Designing a minibinder against a MerR family regulator

How can a small protein cover exposed leucines while accommodating the charged side chains around them? That is the problem posed by this site on a MerR family transcriptional regulator from Anaerolineae.

Target sequence, possibly a single domain: MLDSGRPVYTIGTAAEILQVHPRTLRLYEDGGLLRPARKNNRRFYSAKDLQWISCIRYLIHEKGLNQEGLRRLLAHIPCWEINGCCEEARAKCPAASDQIRPCWALPCIDGRNGRQCFECNAYLRAADYVLDEREKQEAISYIAPE

Starting binder, 64 residues: GSEGESDEEKAERYIEIFEKLAKKNPKAKQDPEFLFEFFVASMGNSDKAREMAKKALEKIKERQ

The predicted pose of the binder on its target:
């Protein structure tokens, strides 16, 4: 069984699987919606990243959100509750006061307890906050029209 | 294309998506600055979009 959380796909392979151009994945990252792992300055995607990208595309193309609107929704995911951050860490965290960007789009504070986004429950569960269960099942295999 | 989708229909769709977030984070409904900025960003940053954002906020408060 494939470890769905391990970042093993290059940007080219991820784009091919999703039937998108690699530029689309870069735009989503630049827009704060996506944070792939980096290994020696190269982007790597997990199977869970691919599912999340399909959800992003569903939200944009089927639900009519733009990237800024979606980013602002995601900024209100309560990452500190999900990750159990103490009061001191929360008080210093830009994500607690930044109402525009989700935590994975901000500079890493204390390394998120030494974790990268591909291991972070706030990032891994982002779709749960903007799609119900039926929509999520439809979205994770979504392929947008060209 | 959906050339006939009104701004009101689009706003209702955005309210529906916001409600999914608010179900899991109820404090989001108590932050009118976030709600306003979300709608403005989603509808475009125009005077008309700001008016629609204000209407959407009133609808959300009425559902409380």
């Amino acid at each position: 069984m494939l470890d769905s959380g391990r970042p093993v796909y290059t940007i080219g392979t991820a784009a091919e699987i999703l039937q998108v151009h690699p530029r689309t994945l870069r735009l989503y990252e630049d827009g704060g919606l996506l944070r792939p792992a980096r290994k020696n300055n190269r982007r790597f995607y997990s199977a869970k990243d691919l599912q999340w990208i399909s959800c992003i595309r569903y939200l944009i193309h089927e639900k009519g959100l733009n990237q800024e609107g979606l980013r602002r929704l995601l900024a209100h995911i309560p990452c500190w509750e999900i990750n159990g951050c103490c009061e001191e860490a929360r008080a210093k965290c830009p994500a607690a006061s930044d109402q525009i960007r989700p935590c994975w789009a901000l500079p890493c504070i204390d390394g998120r307890n030494g974790r990268q986004c591909f291991e972070c429950n706030a990032y891994l569960r982002a779709a749960d906050y903007v799609l119900d269960e039926r929509e999520k099942q439809e979205a994770i295999s979504y392929i947008a029209p060209e | 294309g959906s050339e006939g989708e009104s701004d009101e229909e689009k706003a209702e769709r955005y309210i529906e998506i916001f409600e999914k977030l608010a179900k899991k984070n109820p404090k989001a409904k108590q932050d009118p600055e976030f709600l306003f900025e979300f709608f403005v960003a989603s509808m475009g940053n125009s005077d008309k979009a700001r008016e629609m954002a204000k209407k959407a906020l009133e609808k959300i408060k009425e559902r409380q």

Every structure and binding outcome here is predicted rather than measured. Mutations are always in the binder, and each mutant is compared with the template, the best design so far. Initially, the binder's Tyr14, Ile17 and Leu21 on helix 1, with Phe34 and Phe38 on helix 3, cover target Leu65 and Leu73.

Would changing lysine 20 to histidine, leucine 21 to isoleucine, and both glutamate 37 and phenylalanine 38 to asparagine loosen the binder's grip?

Result: Yes, its predicted grip loosens greatly, and no reliable pose emerges. Losing Lys20's salt bridge to target Glu135 and Phe38's nonpolar packing may both matter, but the mutations cannot be separated.

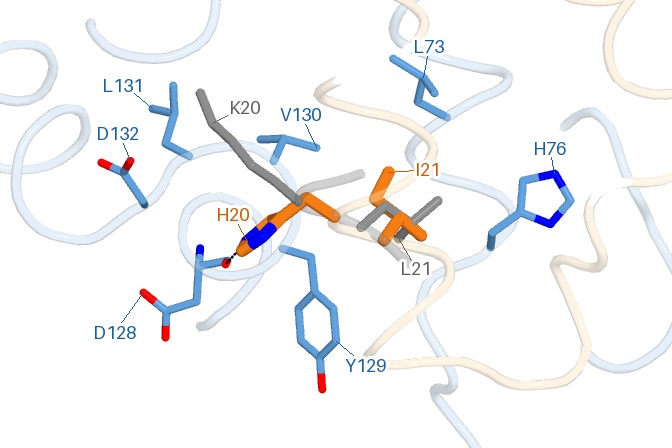
Leucine 21 to isoleucine and lysine 20 to histidine, with old side chains gray, new ones orange, and target residues including Leu73 and Leu131 blue. Each close-up shows one of several predicted models, with close polar atoms joined by dashes; some don't hold up in repeat predictions, and the text doesn't count them.

Does leucine 21 to phenylalanine hurt binding?

Result: No, predicted binding is essentially unchanged, so the template stays. The ring keeps leucine's packing against target Leu73, His76 and Tyr129 and adds Ile77, but a backbone hydrogen bond to Tyr129 disappears. Gains and losses may cancel.

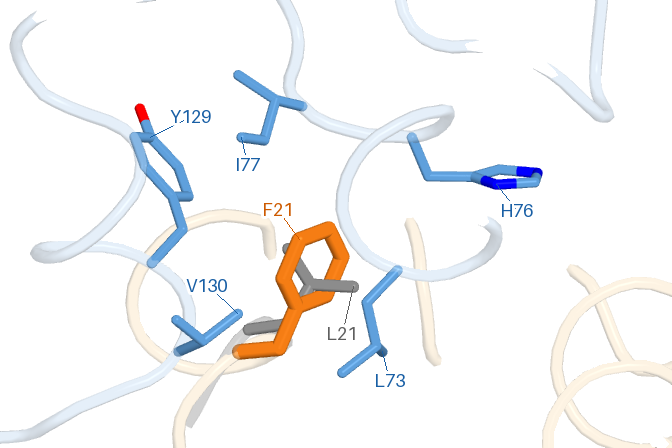
Leucine 21 to phenylalanine beside target Leu73, His76, Ile77 and Tyr129.

Would a tyrosine 14 to phenylalanine mutant be preferred over the template?

Result: Yes, it is predicted to bind better and becomes the template. The ring still rests on target Gly64 and Leu65, though its hydrogen bond to the Gly64 backbone is gone. Perhaps that bond does not repay the cost of stripping water from the hydroxyl.

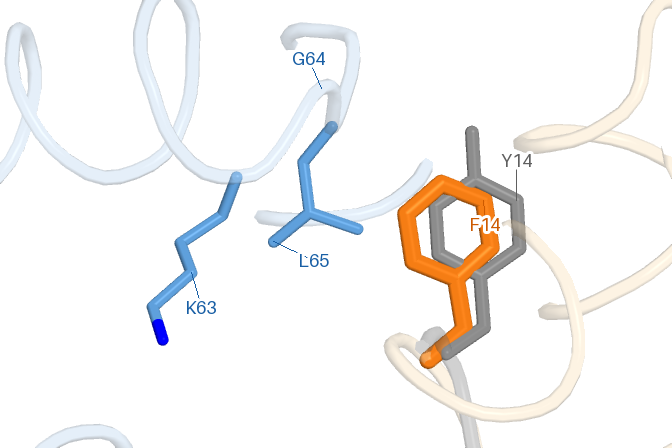
Tyrosine 14 to phenylalanine beside target Lys63, Gly64 and Leu65.

Would the binder lose grip with lysine 27 to phenylalanine, alanine 28 to valine, aspartate 31 to lysine and alanine 41 to glutamate?

Result: Yes, its modelled grip is far weaker. Loop residue 31 loses its hydrogen bond to target His76, and Glu41 on helix 3 puts negative charge beside target Glu68. Either could outweigh Val28's new contact with that histidine.

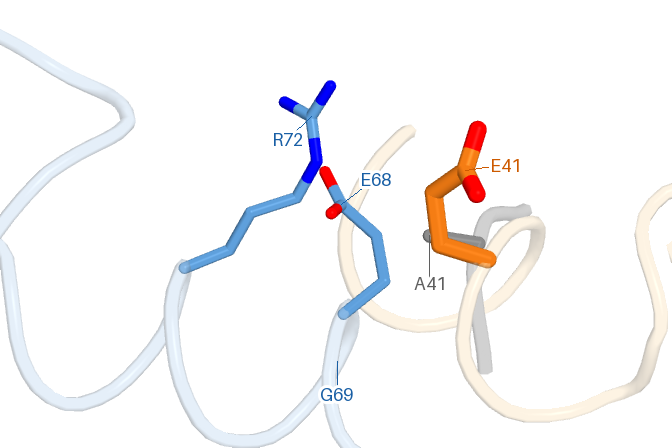
Alanine 41 to glutamate beside target Glu68 and Arg72.

Does lysine 20 to alanine hurt binding?

Result: Yes, predicted binding suffers badly. Alanine still touches target Leu131 but loses the contact with Asp132 and the salt bridge to Glu135. Attraction to this acidic edge apparently outweighs any repulsion from nearby target Lys63.

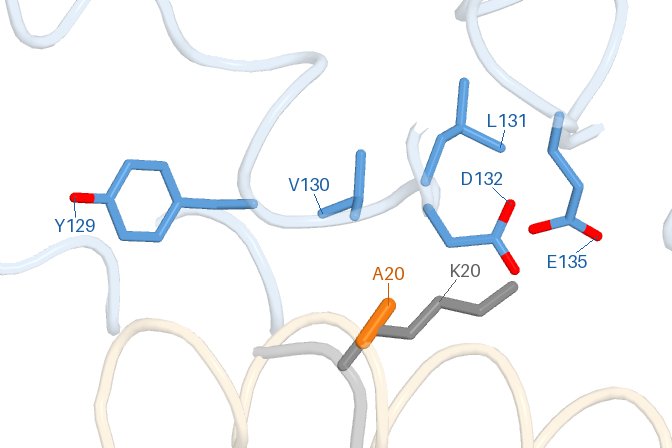
Lysine 20 to alanine beside target Leu131, Asp132 and Glu135.

Would a mutant combining isoleucine 17 to alanine, leucine 21 to isoleucine, phenylalanine 34 to leucine and serine 42 to phenylalanine be preferred?

Result: No, the template is expected to bind far better, and the mutant cannot be placed with confidence. Three side chains covering target Leu65 and Leu73 shrink or change shape while a marginal serine grows bulky, which plausibly spoils the fit.

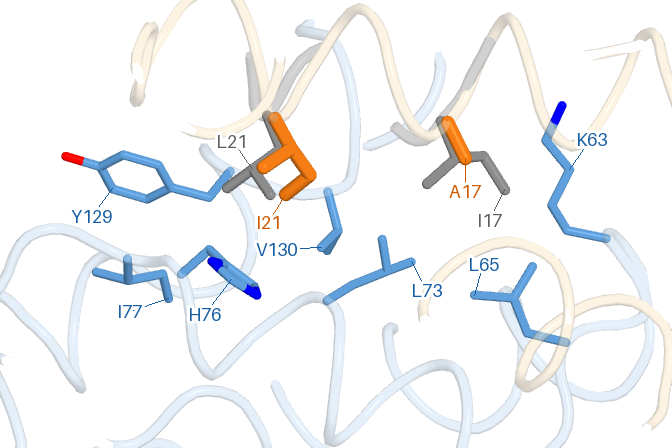
Leucine 21 to isoleucine and isoleucine 17 to alanine near target Leu65 and Leu73.

Would aspartate 31 to glutamate, phenylalanine 34 to leucine, alanine 41 to isoleucine and methionine 43 to phenylalanine loosen the grip?

Result: Yes, the computed grip loosens sharply, leaving the pose uncertain. In the template, Asp31 and Phe34 both meet target His76, and little Ala41 lies against target Glu68. Resizing any of them could be responsible.

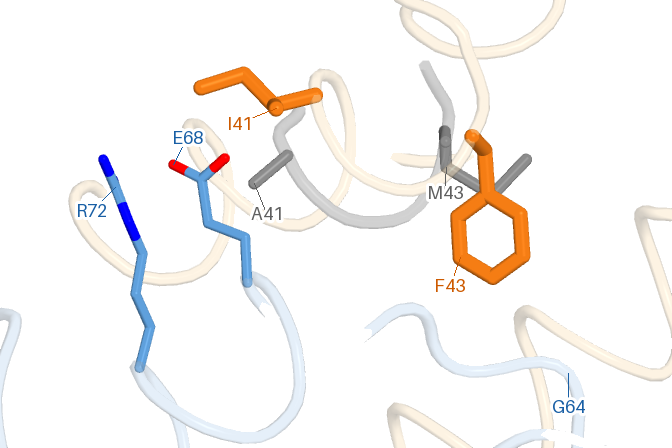
Alanine 41 to isoleucine and methionine 43 to phenylalanine, with target Glu68 and Arg72.

Does binding suffer with arginine 13 to methionine, phenylalanine 18 to asparagine, glutamate 37 to threonine and serine 42 to aspartate?

Result: Yes, severely in the prediction, which offers no dependable pose. The mutations remove the arginine that bonds to target Lys63's backbone and a helix 1 ring touching target Leu73, though neither loss is isolated.

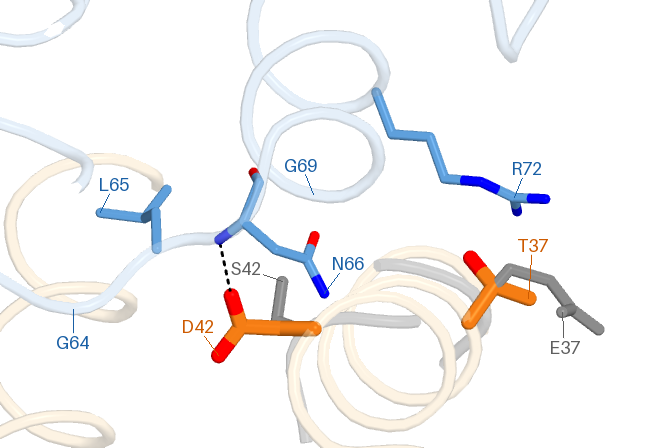
Serine 42 to aspartate and glutamate 37 to threonine, with target Asn66 and Arg72.

Would phenylalanine 38 to arginine improve on the template?

Result: No, the template is predicted to bind far better, and the mutant finds no convincing placement. Phe38 covers target Leu65, Gly69 and Leu73, a nonpolar patch that probably cannot compensate for burying a charge.

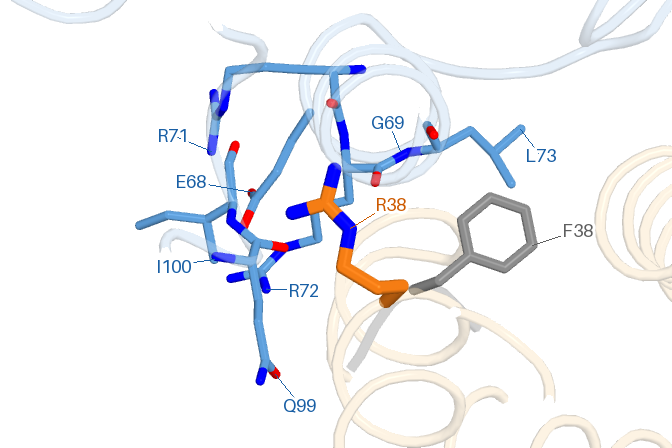
Phenylalanine 38 to arginine, laid onto the earlier design's pose near target Gly69, Arg72 and Leu73.

Would the binder lose grip with arginine 13 to glycine, leucine 21 to isoleucine, aspartate 31 to glutamate and glutamate 37 to leucine?

Result: Yes, its predicted grip is much looser. Hydrogen bonds from position 13 to target Lys63 and from 31 to target His76 vanish, and position 21 trades target Tyr129 for Val130. A new salt bridge from binder Glu16 to target Lys63 seems insufficient compensation.

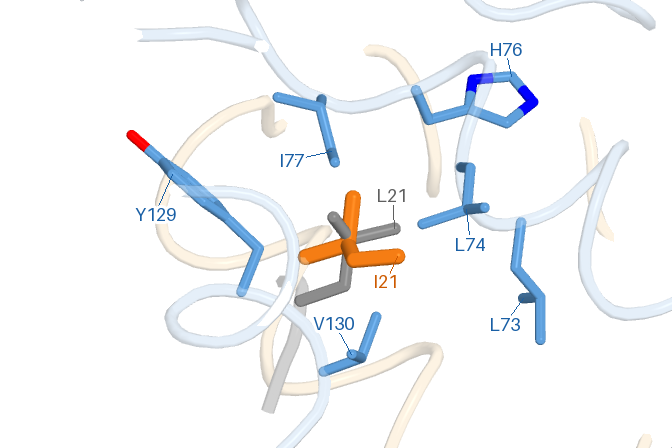
Leucine 21 to isoleucine beside target Leu73, His76 and Val130.

Does leucine 21 to glutamate hurt binding?

Result: Yes, computed binding falls steeply, with no trustworthy pose. Leucine nestles among target Leu73, His76 and Tyr129, where a carboxylate would probably shed water without finding a good partner.

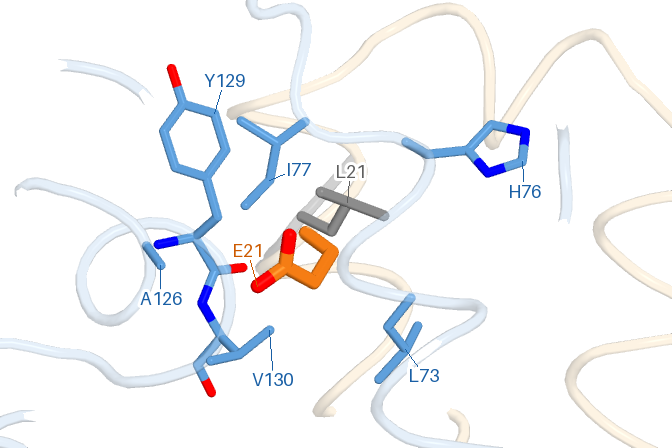
Leucine 21 to glutamate, laid onto the earlier design's pose near target Leu73 and Tyr129.

Would a phenylalanine 34 to tyrosine mutant be preferred?

Result: No, the template is modelled as binding far better. Tyrosine gains hydrogen bonds to target His76 and the Gln99 backbone but gives up packing against Arg72 and Leu73. The hydroxyl may draw the ring away from a more valuable seat.

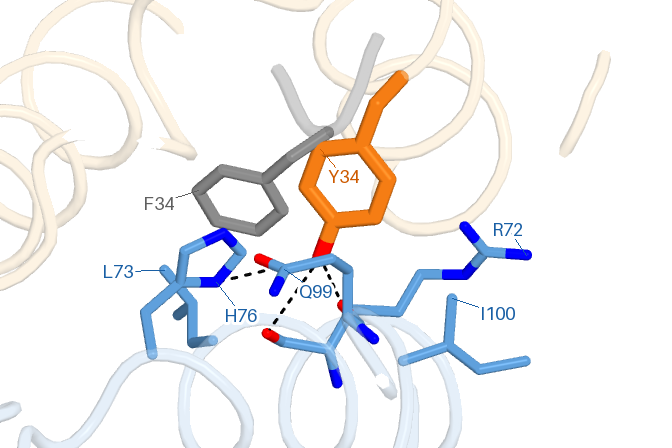
Phenylalanine 34 to tyrosine beside target Leu73, His76 and Gln99.

Would serine 2 to phenylalanine, leucine 21 to phenylalanine, asparagine 25 to serine and phenylalanine 39 to isoleucine loosen the grip?

Result: No, the predicted grip tightens, and this becomes the template. Loop position 2, previously unengaged, now lies against target Glu62, Lys63 and Gly64, while Phe21 adds target Ile77 and Val130. Ser25 keeps the hydrogen bond to target His76's backbone, binder Pro26 takes over contact with target Pro78, and position 39 stays off the interface. Phe21 alone made little difference earlier, and no single mutation can claim the gain.

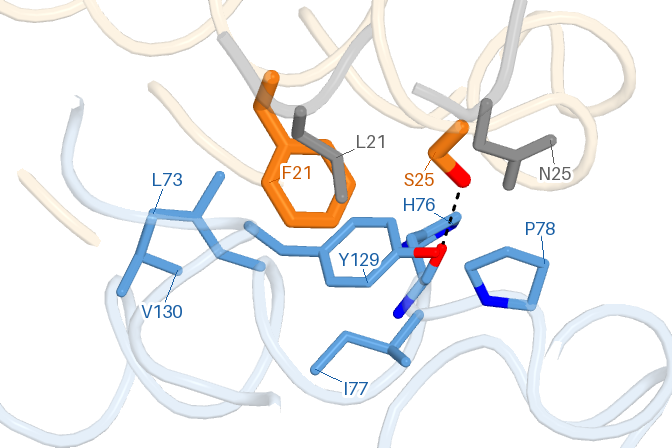
Leucine 21 to phenylalanine and asparagine 25 to serine near target His76, Ile77 and Pro78.

Does binding suffer with phenylalanine 2 to tyrosine, arginine 13 to isoleucine, lysine 24 to serine and lysine 27 to glutamate?

Result: Yes, predicted binding weakens. Position 2 disengages, and all three basic residues lose their hydrogen bonds to the target backbone. On helix 2, Lys27 bonds to target Ala75, Ala95, Ala96 and Asp98, whereas Glu27 sits near target Glu81, which probably repels it.

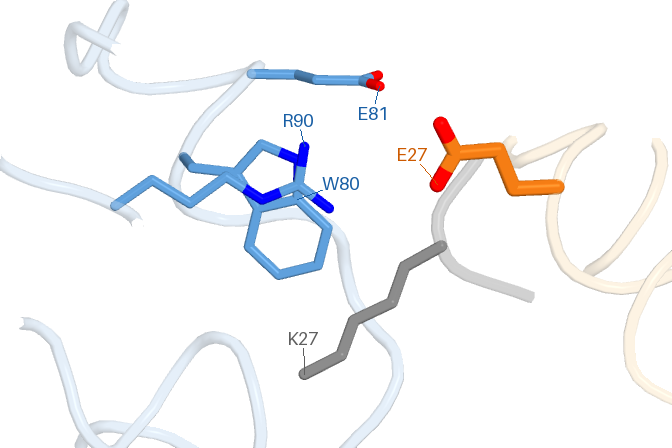
Lysine 27 to glutamate near target Trp80, Glu81 and Arg90, with the old binder laid onto the new pose.

Would phenylalanine 21 to tyrosine, lysine 27 to glutamate, aspartate 31 to glutamate and alanine 41 to serine improve on the template?

Result: No, the template is expected to bind far better. Tyr21 loses target Leu73, His76 and Ile77, Glu27 forfeits lysine's backbone bonds, and Glu31 only grazes target His76 and Gln99. Glu27's salt bridge to target Arg90 and Ser41's hydrogen bonds to target Glu68 and Arg72 apparently cannot compensate.

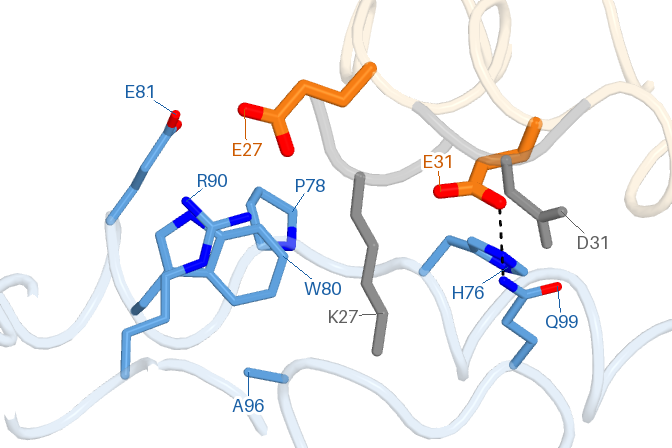
Lysine 27 and aspartate 31, each changed to glutamate, near target His76, Glu81 and Arg90.

Would the binder lose grip with phenylalanine 14 to tryptophan, phenylalanine 21 to methionine, lysine 27 to threonine and phenylalanine 38 to aspartate?

Result: Yes, its modelled grip loosens greatly, and the pose shifts. Trp14 leaves target Gly64 and Leu65 for Gly69, Arg72 and Leu73, while Asp38 abandons the leucines to pair with target Arg72. Met21 keeps most of its packing, but Thr27 loses the backbone bonds. Disrupted nonpolar packing is one likely cause.

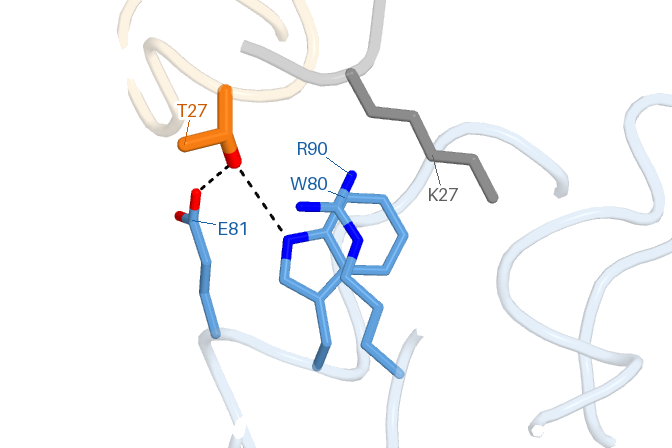
Lysine 27 to threonine near target Trp80 and Glu81, with the old binder laid onto the new pose.

The best design overall carries tyrosine 14 to phenylalanine, then serine 2 to phenylalanine, leucine 21 to phenylalanine, asparagine 25 to serine and phenylalanine 39 to isoleucine. It is predicted to bind far better than the start, with a confidently modelled interface.

Final sequence: GFEGESDEEKAERFIEIFEKFAKKSPKAKQDPEFLFEFIVASMGNSDKAREMAKKALEKIKERQ

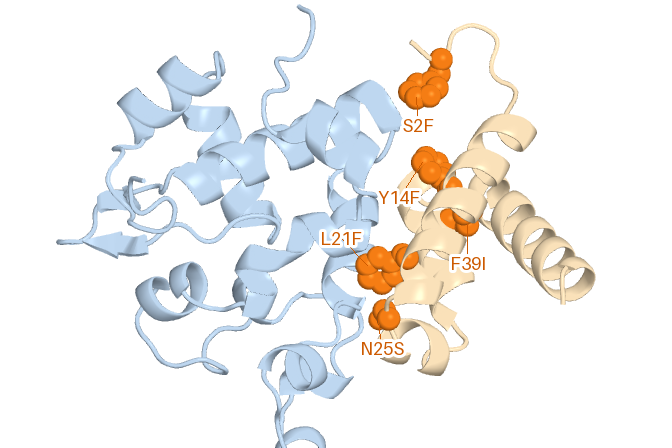
The final complex, with the target pale blue, the binder pale orange, and side chains that differ from the start as orange spheres.

The predictions favor a nonpolar center over target Leu65 and Leu73: phenylalanine at binder positions 14, 34 and 38, isoleucine at 17, and leucine or phenylalanine at 21. At the rim, they favor Lys20 facing target Asp132 and Glu135. The best model also uses binder Arg13, Lys24, Ser25 and Lys27 to bond to the target backbone, Asp31 to meet target His76, and Phe2 and Ala41 for edge packing, although these, like Ile17, are tested only in combination.

The predictions argue against putting arginine at 38 or glutamate at 21, trimming Lys20, or carrying a ring hydroxyl at 14 or 34. On this target they favor keeping charges and hydrogen bonds at the rim, where they need not displace the central packing.